Shaping an antibody against a bacterial MerR family protein

The starting design is an antibody Fv that sits across helices and loops of its target, a bacterial MerR HTH family regulatory protein. All structures and outcomes here are computed rather than measured, so real binding may differ.

Target: MQAELYELTEVAQQLGVSPEVVKRFIRMGLVFPAQKHNYKFTRYGVRRLQMILDLYEKSYPMERIEAILNH

Starting design: VH: QVKLVESGGGVVQPGRSLRLSCEASGFIFRRNRMHWVRQAPGKGLEWVAVIHVFQSEKYYADSVKGRFTISRDNSKNTVFMQMDSLRAEDTAVYYCHRLKLKRNSAEDYWGQGTLVTVSS VL: DIQMTQSPSTLSASVGDRVTITCRASQSVRKYLAWYQQKAGKAPKLLIYKASNLYSGVPSRFSGSGSETDFTLTISSLQPDDVATYYCQQNYNSPYTFGQGTKVEIK

Here is the predicted structure of the unmutated complex.
Amino acid sequence: MQAELYELTEVAQQLGVSPEVVKRFIRMGLVFPAQKHNYKFTRYGVRRLQMILDLYEKSYPMERIEAILNH
Amino acid sequence: QVKLVESGGGVVQPGRSLRLSCEASGFIFRRNRMHWVRQAPGKGLEWVAVIHVFQSEKYYADSVKGRFTISRDNSKNTVFMQMDSLRAEDTAVYYCHRLKLKRNSAEDYWGQGTLVTVSS
Amino acid sequence: DIQMTQSPSTLSASVGDRVTITCRASQSVRKYLAWYQQKAGKAPKLLIYKASNLYSGVPSRFSGSGSETDFTLTISSLQPDDVATYYCQQNYNSPYTFGQGTKVEIK
Repeated sequence: MQAELYELTEVAQQLGVSPEVVKRFIRMGLVFPAQKHNYKFTRYGVRRLQMILDLYEKSYPMERIEAILNH
Repeated sequence: QVKLVESGGGVVQPGRSLRLSCEASGFIFRRNRMHWVRQAPGKGLEWVAVIHVFQSEKYYADSVKGRFTISRDNSKNTVFMQMDSLRAEDTAVYYCHRLKLKRNSAEDYWGQGTLVTVSS
Repeated sequence: DIQMTQSPSTLSASVGDRVTITCRASQSVRKYLAWYQQKAGKAPKLLIYKASNLYSGVPSRFSGSGSETDFTLTISSLQPDDVATYYCQQNYNSPYTFGQGTKVEIK
């Protein structure tokens, strides 16, 4: 069985953001999709997206968020 | 339990303003986008607006663009809709709506609605 | 904007009948289509999400099918409790438009 992937619209709806916000995080290097060409994500990718949103809500600047997530 | 309670409806003349509120409880409000949906008497459902987790990320139906403003206050678990330049066709019950879609589940909640009547 | 067109507008059937309501989107909404039931004087209730998933607590006589632009809600055996107006809504792109509704009545 292959691991199930999340599509972009599904992820955006689950997180309460638009797909364009998710794409912005990819462009900033904060998250890497499992399939870049069609924006497919693993479960771990979805968790990382939620962490980005939680840190942003606490007013962390994006540079600090990257440092926290990539250590 | 999840609860959504709308308030602020009433009877106003055309051209006037109203502000609707929807107070939420029973879920992590700041992590959820919120919608307004309206229904004119005897008519169907009409989606009106959404505010996402990022408060600057807002979208409106064409019928209300430039007149209605959705906003939220996460410290009060409340979503608002400022309705300016009201018209007779804005007469409706206004519902606060939360739909969260997950891989294998959904969470769907509606308030009881608040009636807005715009008449001279 | 994506327009959602339901048919029929009104449907009258007998208890026990199989009832089919259709919804067509003006452009693809993939699978992001919901069905709602609304009884007079009440807020809508979710029946089906993502085209075919039964919402928690909804009777199994309700089912949904379709993808892209053409979607169907089916009630396998109509019951008196099913008298209501039914709406589809696409959840793919804002504005998240509703169909115009289908009123279901018992003969």

Numbering is sequential along each chain. Binder residues carry VH or VL, and all others belong to the target.

VH V53 makes a backbone-to-backbone hydrogen bond with target G16, while VH F54 nestles among target V17, V21, F25, L53 and Y56. Basic side chains meet the target's acids: VH R30 pairs with E57, VH R31 with D54, VH R103 with E4 and E10, VL R30 with E7, and VL K50 with E10. VL Y32 lies along target E7, T9 and Q13. Each mutant is made from, and compared with, the best design so far, called the working design.

What happens with VH R103->W and VL R30->V? The pair is computed to be unfavorable. Tryptophan spreads over target Y6, E10, V11, Q14 and V46, but gives up arginine's salt bridges and its hydrogen bond to the L5 backbone. Valine loses the bridge to E7. Broader contact seems a poor exchange for charge pairing on this acidic surface, though either substitution could be responsible.

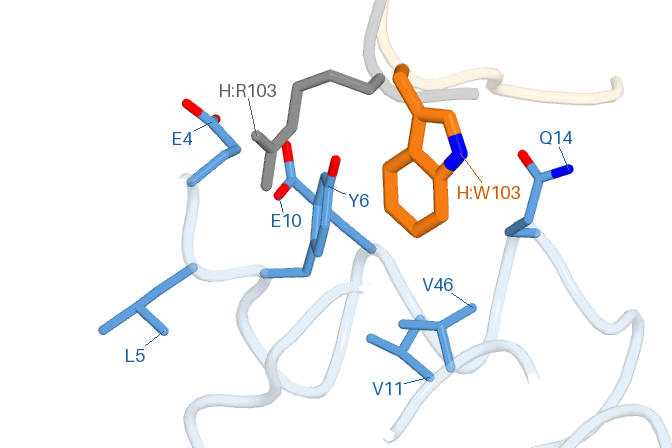
VH R103->W near target E4, Y6 and E10, with the old side chain gray, the new one orange and target residues blue. Throughout, dashed lines are the polar contacts of just the one model drawn; a bond that most other predictions lack is treated as absent in the text.

How does VH R33->K fare? It is predicted to be tolerated, with no real gain. Lysine keeps arginine's contact with target G16 and adds a hydrogen bond to Q13. Only improvements are carried forward, so arginine stays.

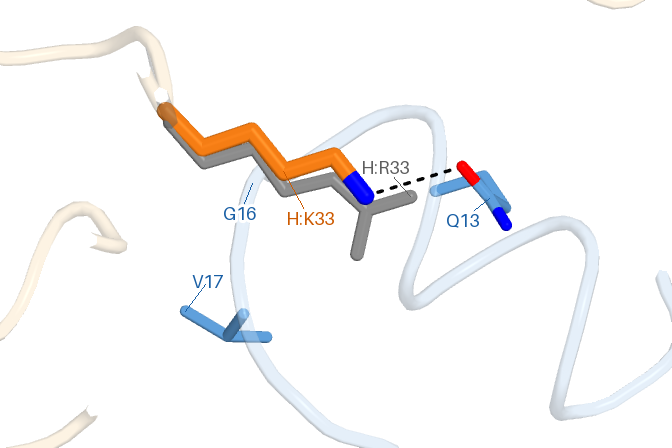
VH R33->K beside target Q13, G16 and V17.

What about VH F54->D with VL K31->L and VL Y32->M? This mutant is predicted to be severely damaging. It cannot be placed reliably on the target, so its contacts are unknown. Aspartate puts a charge where a ring filled a hydrophobic patch, and methionine lacks the hydroxyl tyrosine offered to target E7. Either is a plausible cause, whereas VL K31 only grazed E7.

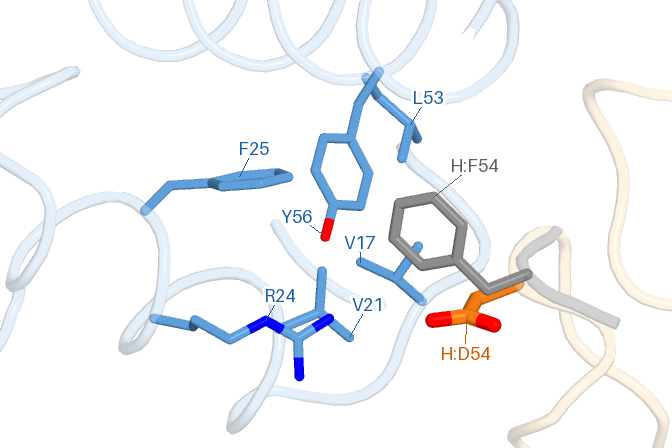
VH F54->D with target V17, V21, F25, L53 and Y56.

Does VL R30->S make a difference? The substitution is computed to be neutral. Serine gives up the salt bridge to target E7, and VH R103 also loses its bridge to E4. These particular charge pairs appear dispensable.

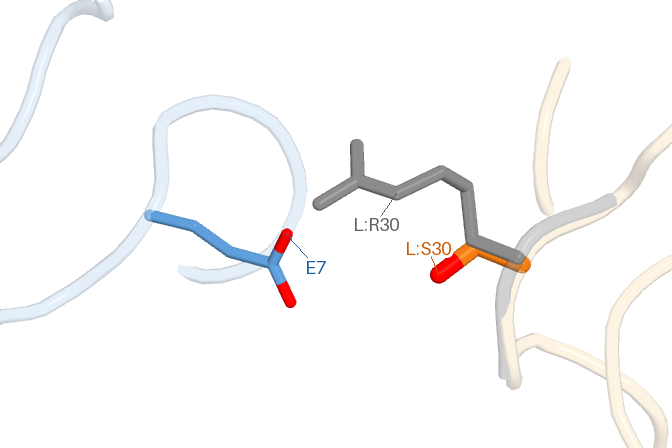
VL R30->S next to target E7.

What follows from VH R31->K, VH R103->W and VL Y32->F? Together they are computed to be unfavorable. Lysine keeps the bridge to target D54 but leaves Q50. Tryptophan again trades polar bonds for surface contact, and phenylalanine cannot make tyrosine's hydrogen bonds to E7 and the E10 backbone. Suspicion falls on the recurring tryptophan, but it is not tested alone.

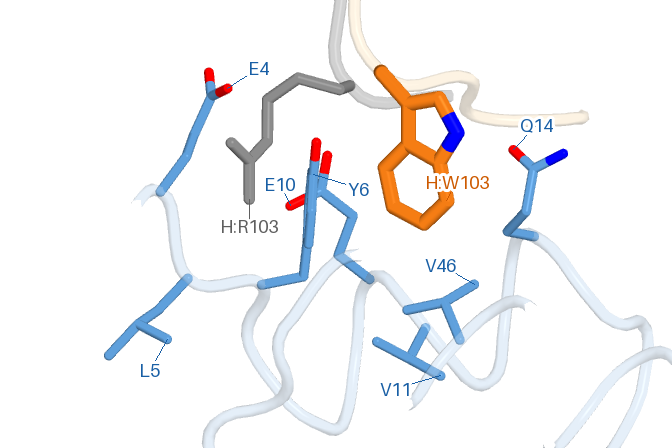
VH R103->W among target Y6, E10, V11, Q14 and V46.

How do VH V53->H and VL K31->R work out? The predicted effect is strongly damaging. Histidine preserves the backbone bond to target G16, touches V17 and hydrogen-bonds to E57, while the new arginine finds no lasting partner. Next door, VH F54 loses touch with target F25. The bulkier histidine may be unseating its neighbor, a cost its own new contacts would not repay.

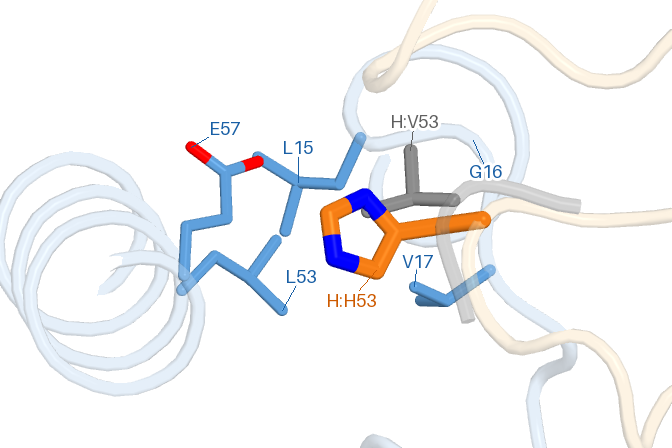
VH V53->H near target G16, V17 and E57.

What comes of combining VH R33->S, VH F54->N and VH Y59->N? The combination is computed to be unfavorable. VH S33 bonds to the target G16 backbone, and VH N59 loses only a glancing contact with S18. VH N54 touches and hydrogen-bonds to target Y56 but abandons V17, V21, F25 and L53. Uncovering that hydrophobic patch is the likeliest cost.

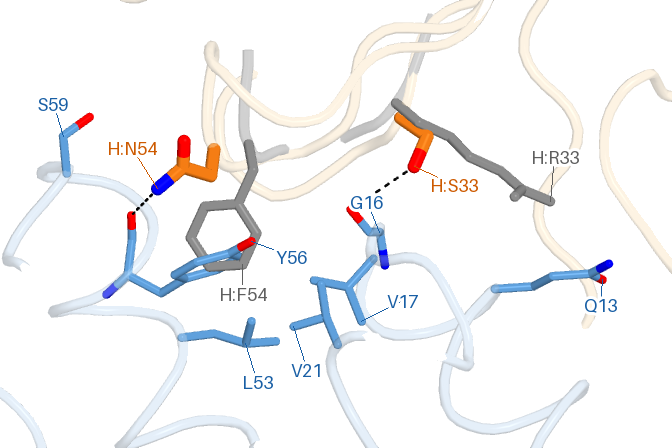
VH F54->N and VH R33->S with target G16, V21, L53 and Y56.

And if VH R33->S comes with VL R30->Y and VL K31->Y? This set is predicted to be tolerated, without improvement. Serine again bonds to the target G16 backbone. The bridge from VL R30 to E7 disappears, but VL Y31 leans on that glutamate and hydrogen-bonds to it. The result suggests that serine is not the main problem in the previous mutant.

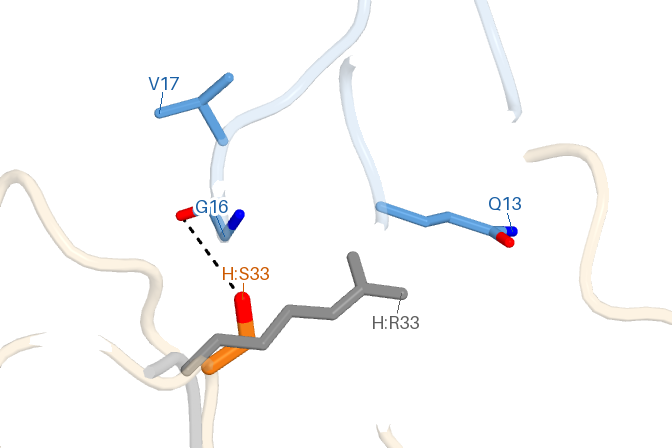
VH R33->S beside target Q13, G16 and V17.

What do VH E57->Y, VH R103->M and VL K31->Y do together? They are computed to be highly unfavorable. No dependable bound arrangement emerges, so only the old contacts offer clues. The glutamate hydrogen-bonded to target S18, and the arginine paired with acids whose charge methionine cannot match. Since VL Y31 appears in a tolerated mutant, the VH substitutions are the stronger suspects.

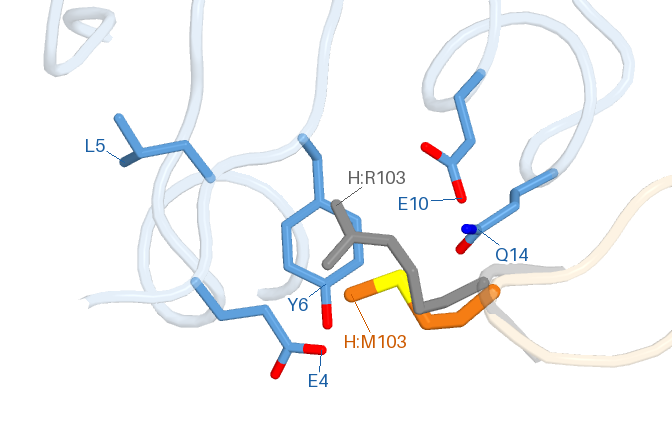
VH R103->M with target E4, L5, Y6 and E10.

Does VH Y59->F change anything? Its computed effect is neutral. Tyrosine only brushes target S18 and phenylalanine makes no persistent contact, so the hydroxyl seems to contribute little.

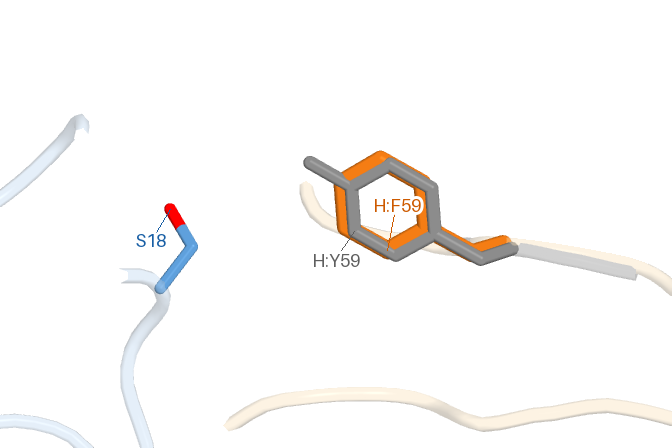
VH Y59->F near target S18.

What is the effect of VL N91->H? It is predicted to be tolerated but no better. The backbone hydrogen bond to target Q13 remains, and histidine adds a side-chain bond to the same residue. Elsewhere VH K100 bonds to the Q14 backbone and VH R103 loses its bridge to E4. New hydrogen bonds may gain little when they merely replace bonds to water.

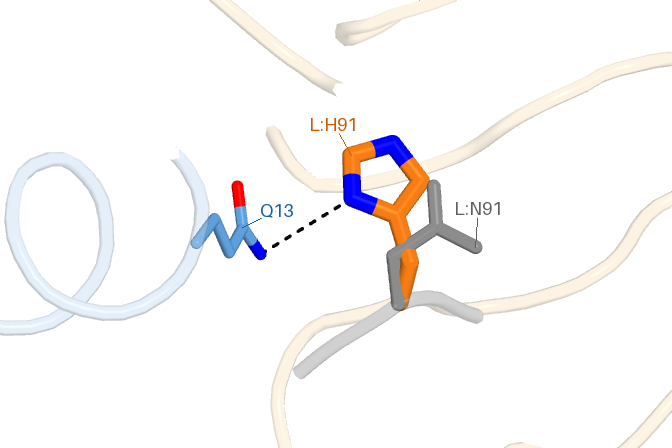
VL N91->H next to target Q13.

How does a mutant with VH H52->L, VH Q55->E and VH K102->L compare? It is predicted to be advantageous and becomes the working design. VH L52 rests on target V17 and S18, where histidine met G16 and V17, and VH L102 settles against Q14, which lysine hardly reached. VH E55, like the glutamine before it, has no stable partner. VH R33 exchanges its G16 contact for a bond to the V17 backbone. A closer fit by the leucines could explain the gain, but no substitution can be credited alone.

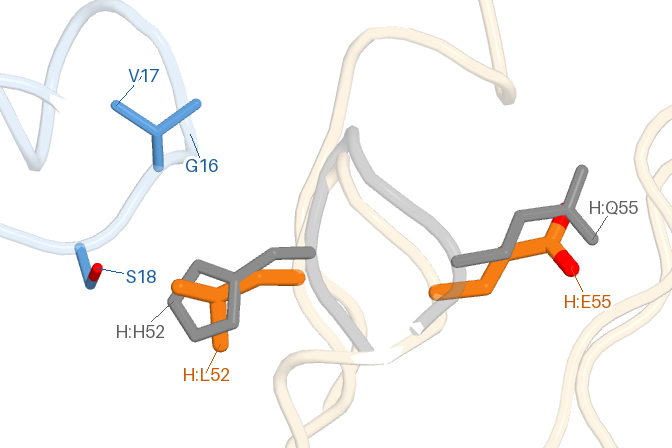
VH H52->L and VH Q55->E with target G16, V17 and S18.

What does VH S56->G do? It is computed to be favorable and is carried forward. Neither serine nor glycine holds on to the target, but their neighbors rearrange. VH E55 now forms a salt bridge with target R24 and bonds through its backbone to Y56. VH F54 trades V17 for M62, and VH E57 loses its bond to the S18 backbone. Glycine allows backbone angles that other residues resist, which probably lets this loop seat better.

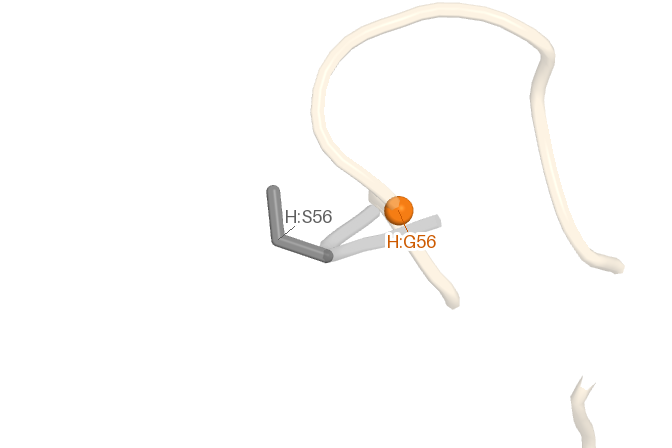
VH S56->G, with no target residue close enough to be drawn.

How are VH F54->Y and VL Y92->G received? The pair is predicted to be damaging. VH Y54 touches the same target residues as phenylalanine, while VL G92 only skims T9, where a ring used to rest, and Q13. The cost could be that lost cover, a hydroxyl in hydrophobic surroundings, or both.

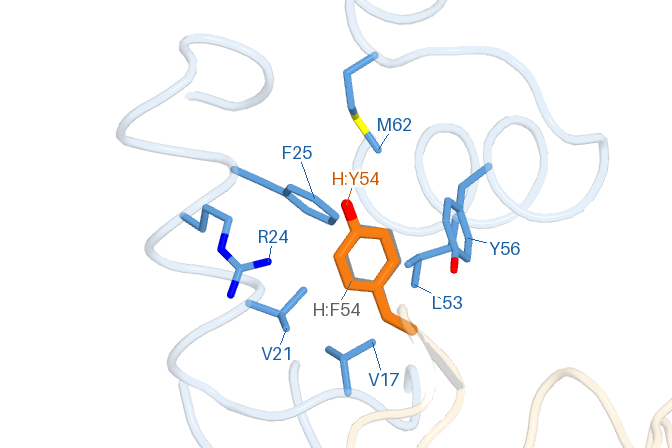
VH F54->Y among target V21, F25, L53, Y56 and M62.

What does VH R33->K do in the current working design? Once more it is computed to be neutral. Arginine's bond to the target V17 backbone gives way to a bond with Q13 and contact with G16, apparently an even exchange. Arginine is retained.

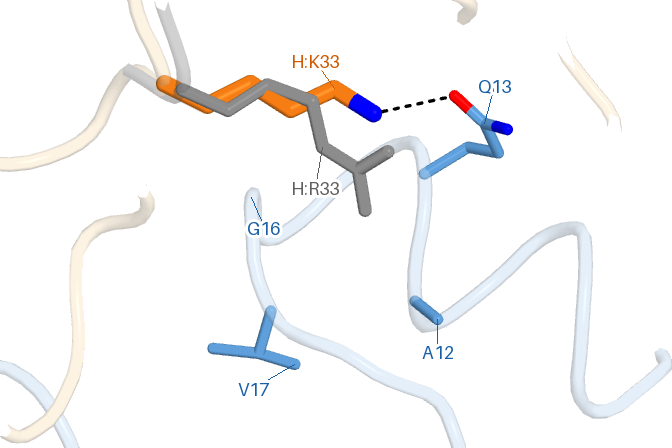
VH R33->K near target A12, Q13, G16 and V17.

Where do VH R30->S and VL Y96->D lead? They are predicted to be advantageous, and both join the working design. Serine still touches target E57 but loses the salt bridge, and neither residue at VL 96 makes steady contact. VH R33 gains a bond to the A12 backbone, and framework residue VH N74 meets target E57. Meanwhile VH F54 leaves M62, and VL Y32 no longer rests on E7 or Q13. These mixed shifts do not clearly explain the gain.

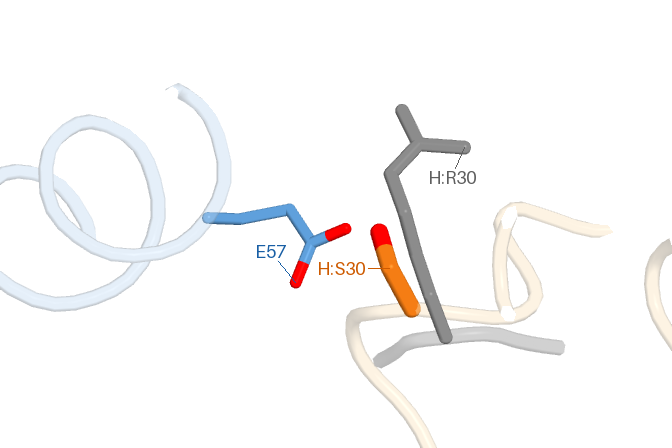
VH R30->S beside target E57.

What happens with VH F54->G alone? It is computed to be very unfavorable. Without the ring, contact with target V21, F25 and L53 vanishes, and Y56 is only faintly touched. VH V53 picks up V17, evidently too little to compensate. This single substitution gives the clearest evidence that the hydrophobic patch needs filling.

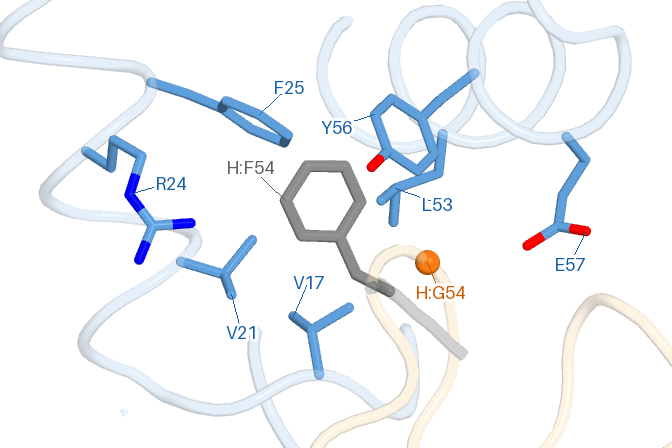
VH F54->G with target V21, F25, L53 and Y56.

What about VH R103->K with VL Y32->L? The mutant is predicted to be tolerated, leaving the working design unchanged. Lysine preserves the bridge to target E10, the bond to the L5 backbone and the contact with Y6, and VL K50 regains its bridge to E10. Leucine scarcely reaches T9, where tyrosine rested. Unlike tryptophan or methionine, lysine keeps the positive charge, which may be what VH 103 chiefly needs.

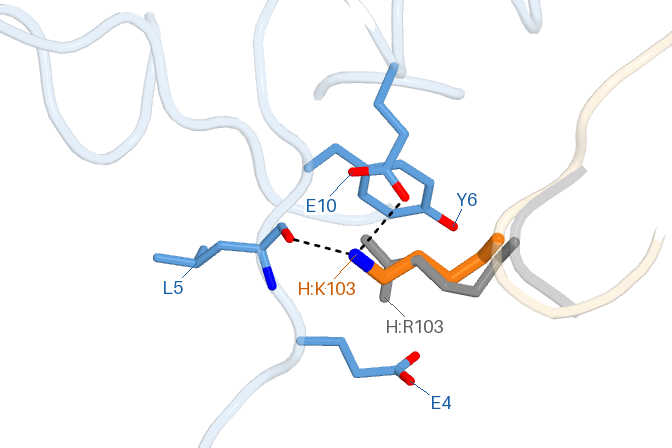
VH R103->K near target E4, L5, Y6 and E10.

The best design carries VH R30->S, VH H52->L, VH Q55->E, VH S56->G, VH K102->L and VL Y96->D. It is computed to be far more favorable than the start, and its interface is predicted with confidence.

Final design: VH: QVKLVESGGGVVQPGRSLRLSCEASGFIFSRNRMHWVRQAPGKGLEWVAVILVFEGEKYYADSVKGRFTISRDNSKNTVFMQMDSLRAEDTAVYYCHRLKLLRNSAEDYWGQGTLVTVSS VL: DIQMTQSPSTLSASVGDRVTITCRASQSVRKYLAWYQQKAGKAPKLLIYKASNLYSGVPSRFSGSGSETDFTLTISSLQPDDVATYYCQQNYNSPDTFGQGTKVEIK

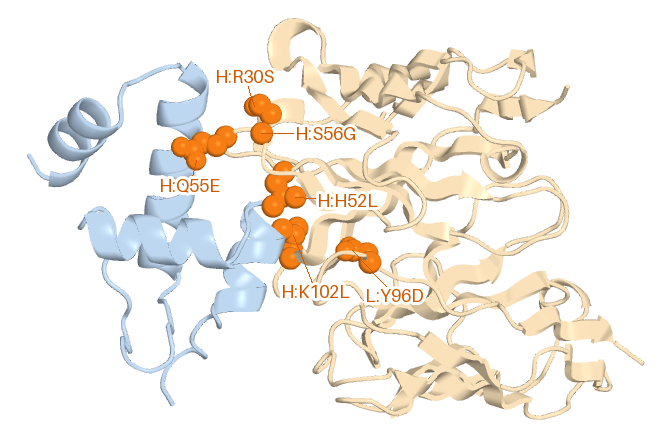
The final complex, with the target pale blue, the binder pale orange and side chains that differ from the start as orange spheres.

Against this target, the predictions favor an interface built around the second VH binding loop. Phenylalanine at VH 54 covers target V21, F25, L53 and Y56, and a compact valine at VH 53 pairs its backbone with G16. Glycine at VH 56 appears to help glutamate at VH 55 reach target R24. Leucines at VH 52 and VH 102, serine at VH 30 and aspartate at VL 96 are supported only as parts of combinations.

They also favor a long, positive side chain, arginine or lysine, at VH 103 facing target E10. VH R31 holds target D54 and VH E57 bonds to S18, though neither is tested alone. There is more freedom at VH 33, VH 59, VL 30 and VL 91. Above all, the predictions argue against shrinking VH 54. Less directly, they disfavor polar residues there, extra bulk at VH 53 and an uncharged residue at VH 103, even when the replacement touches more of the target.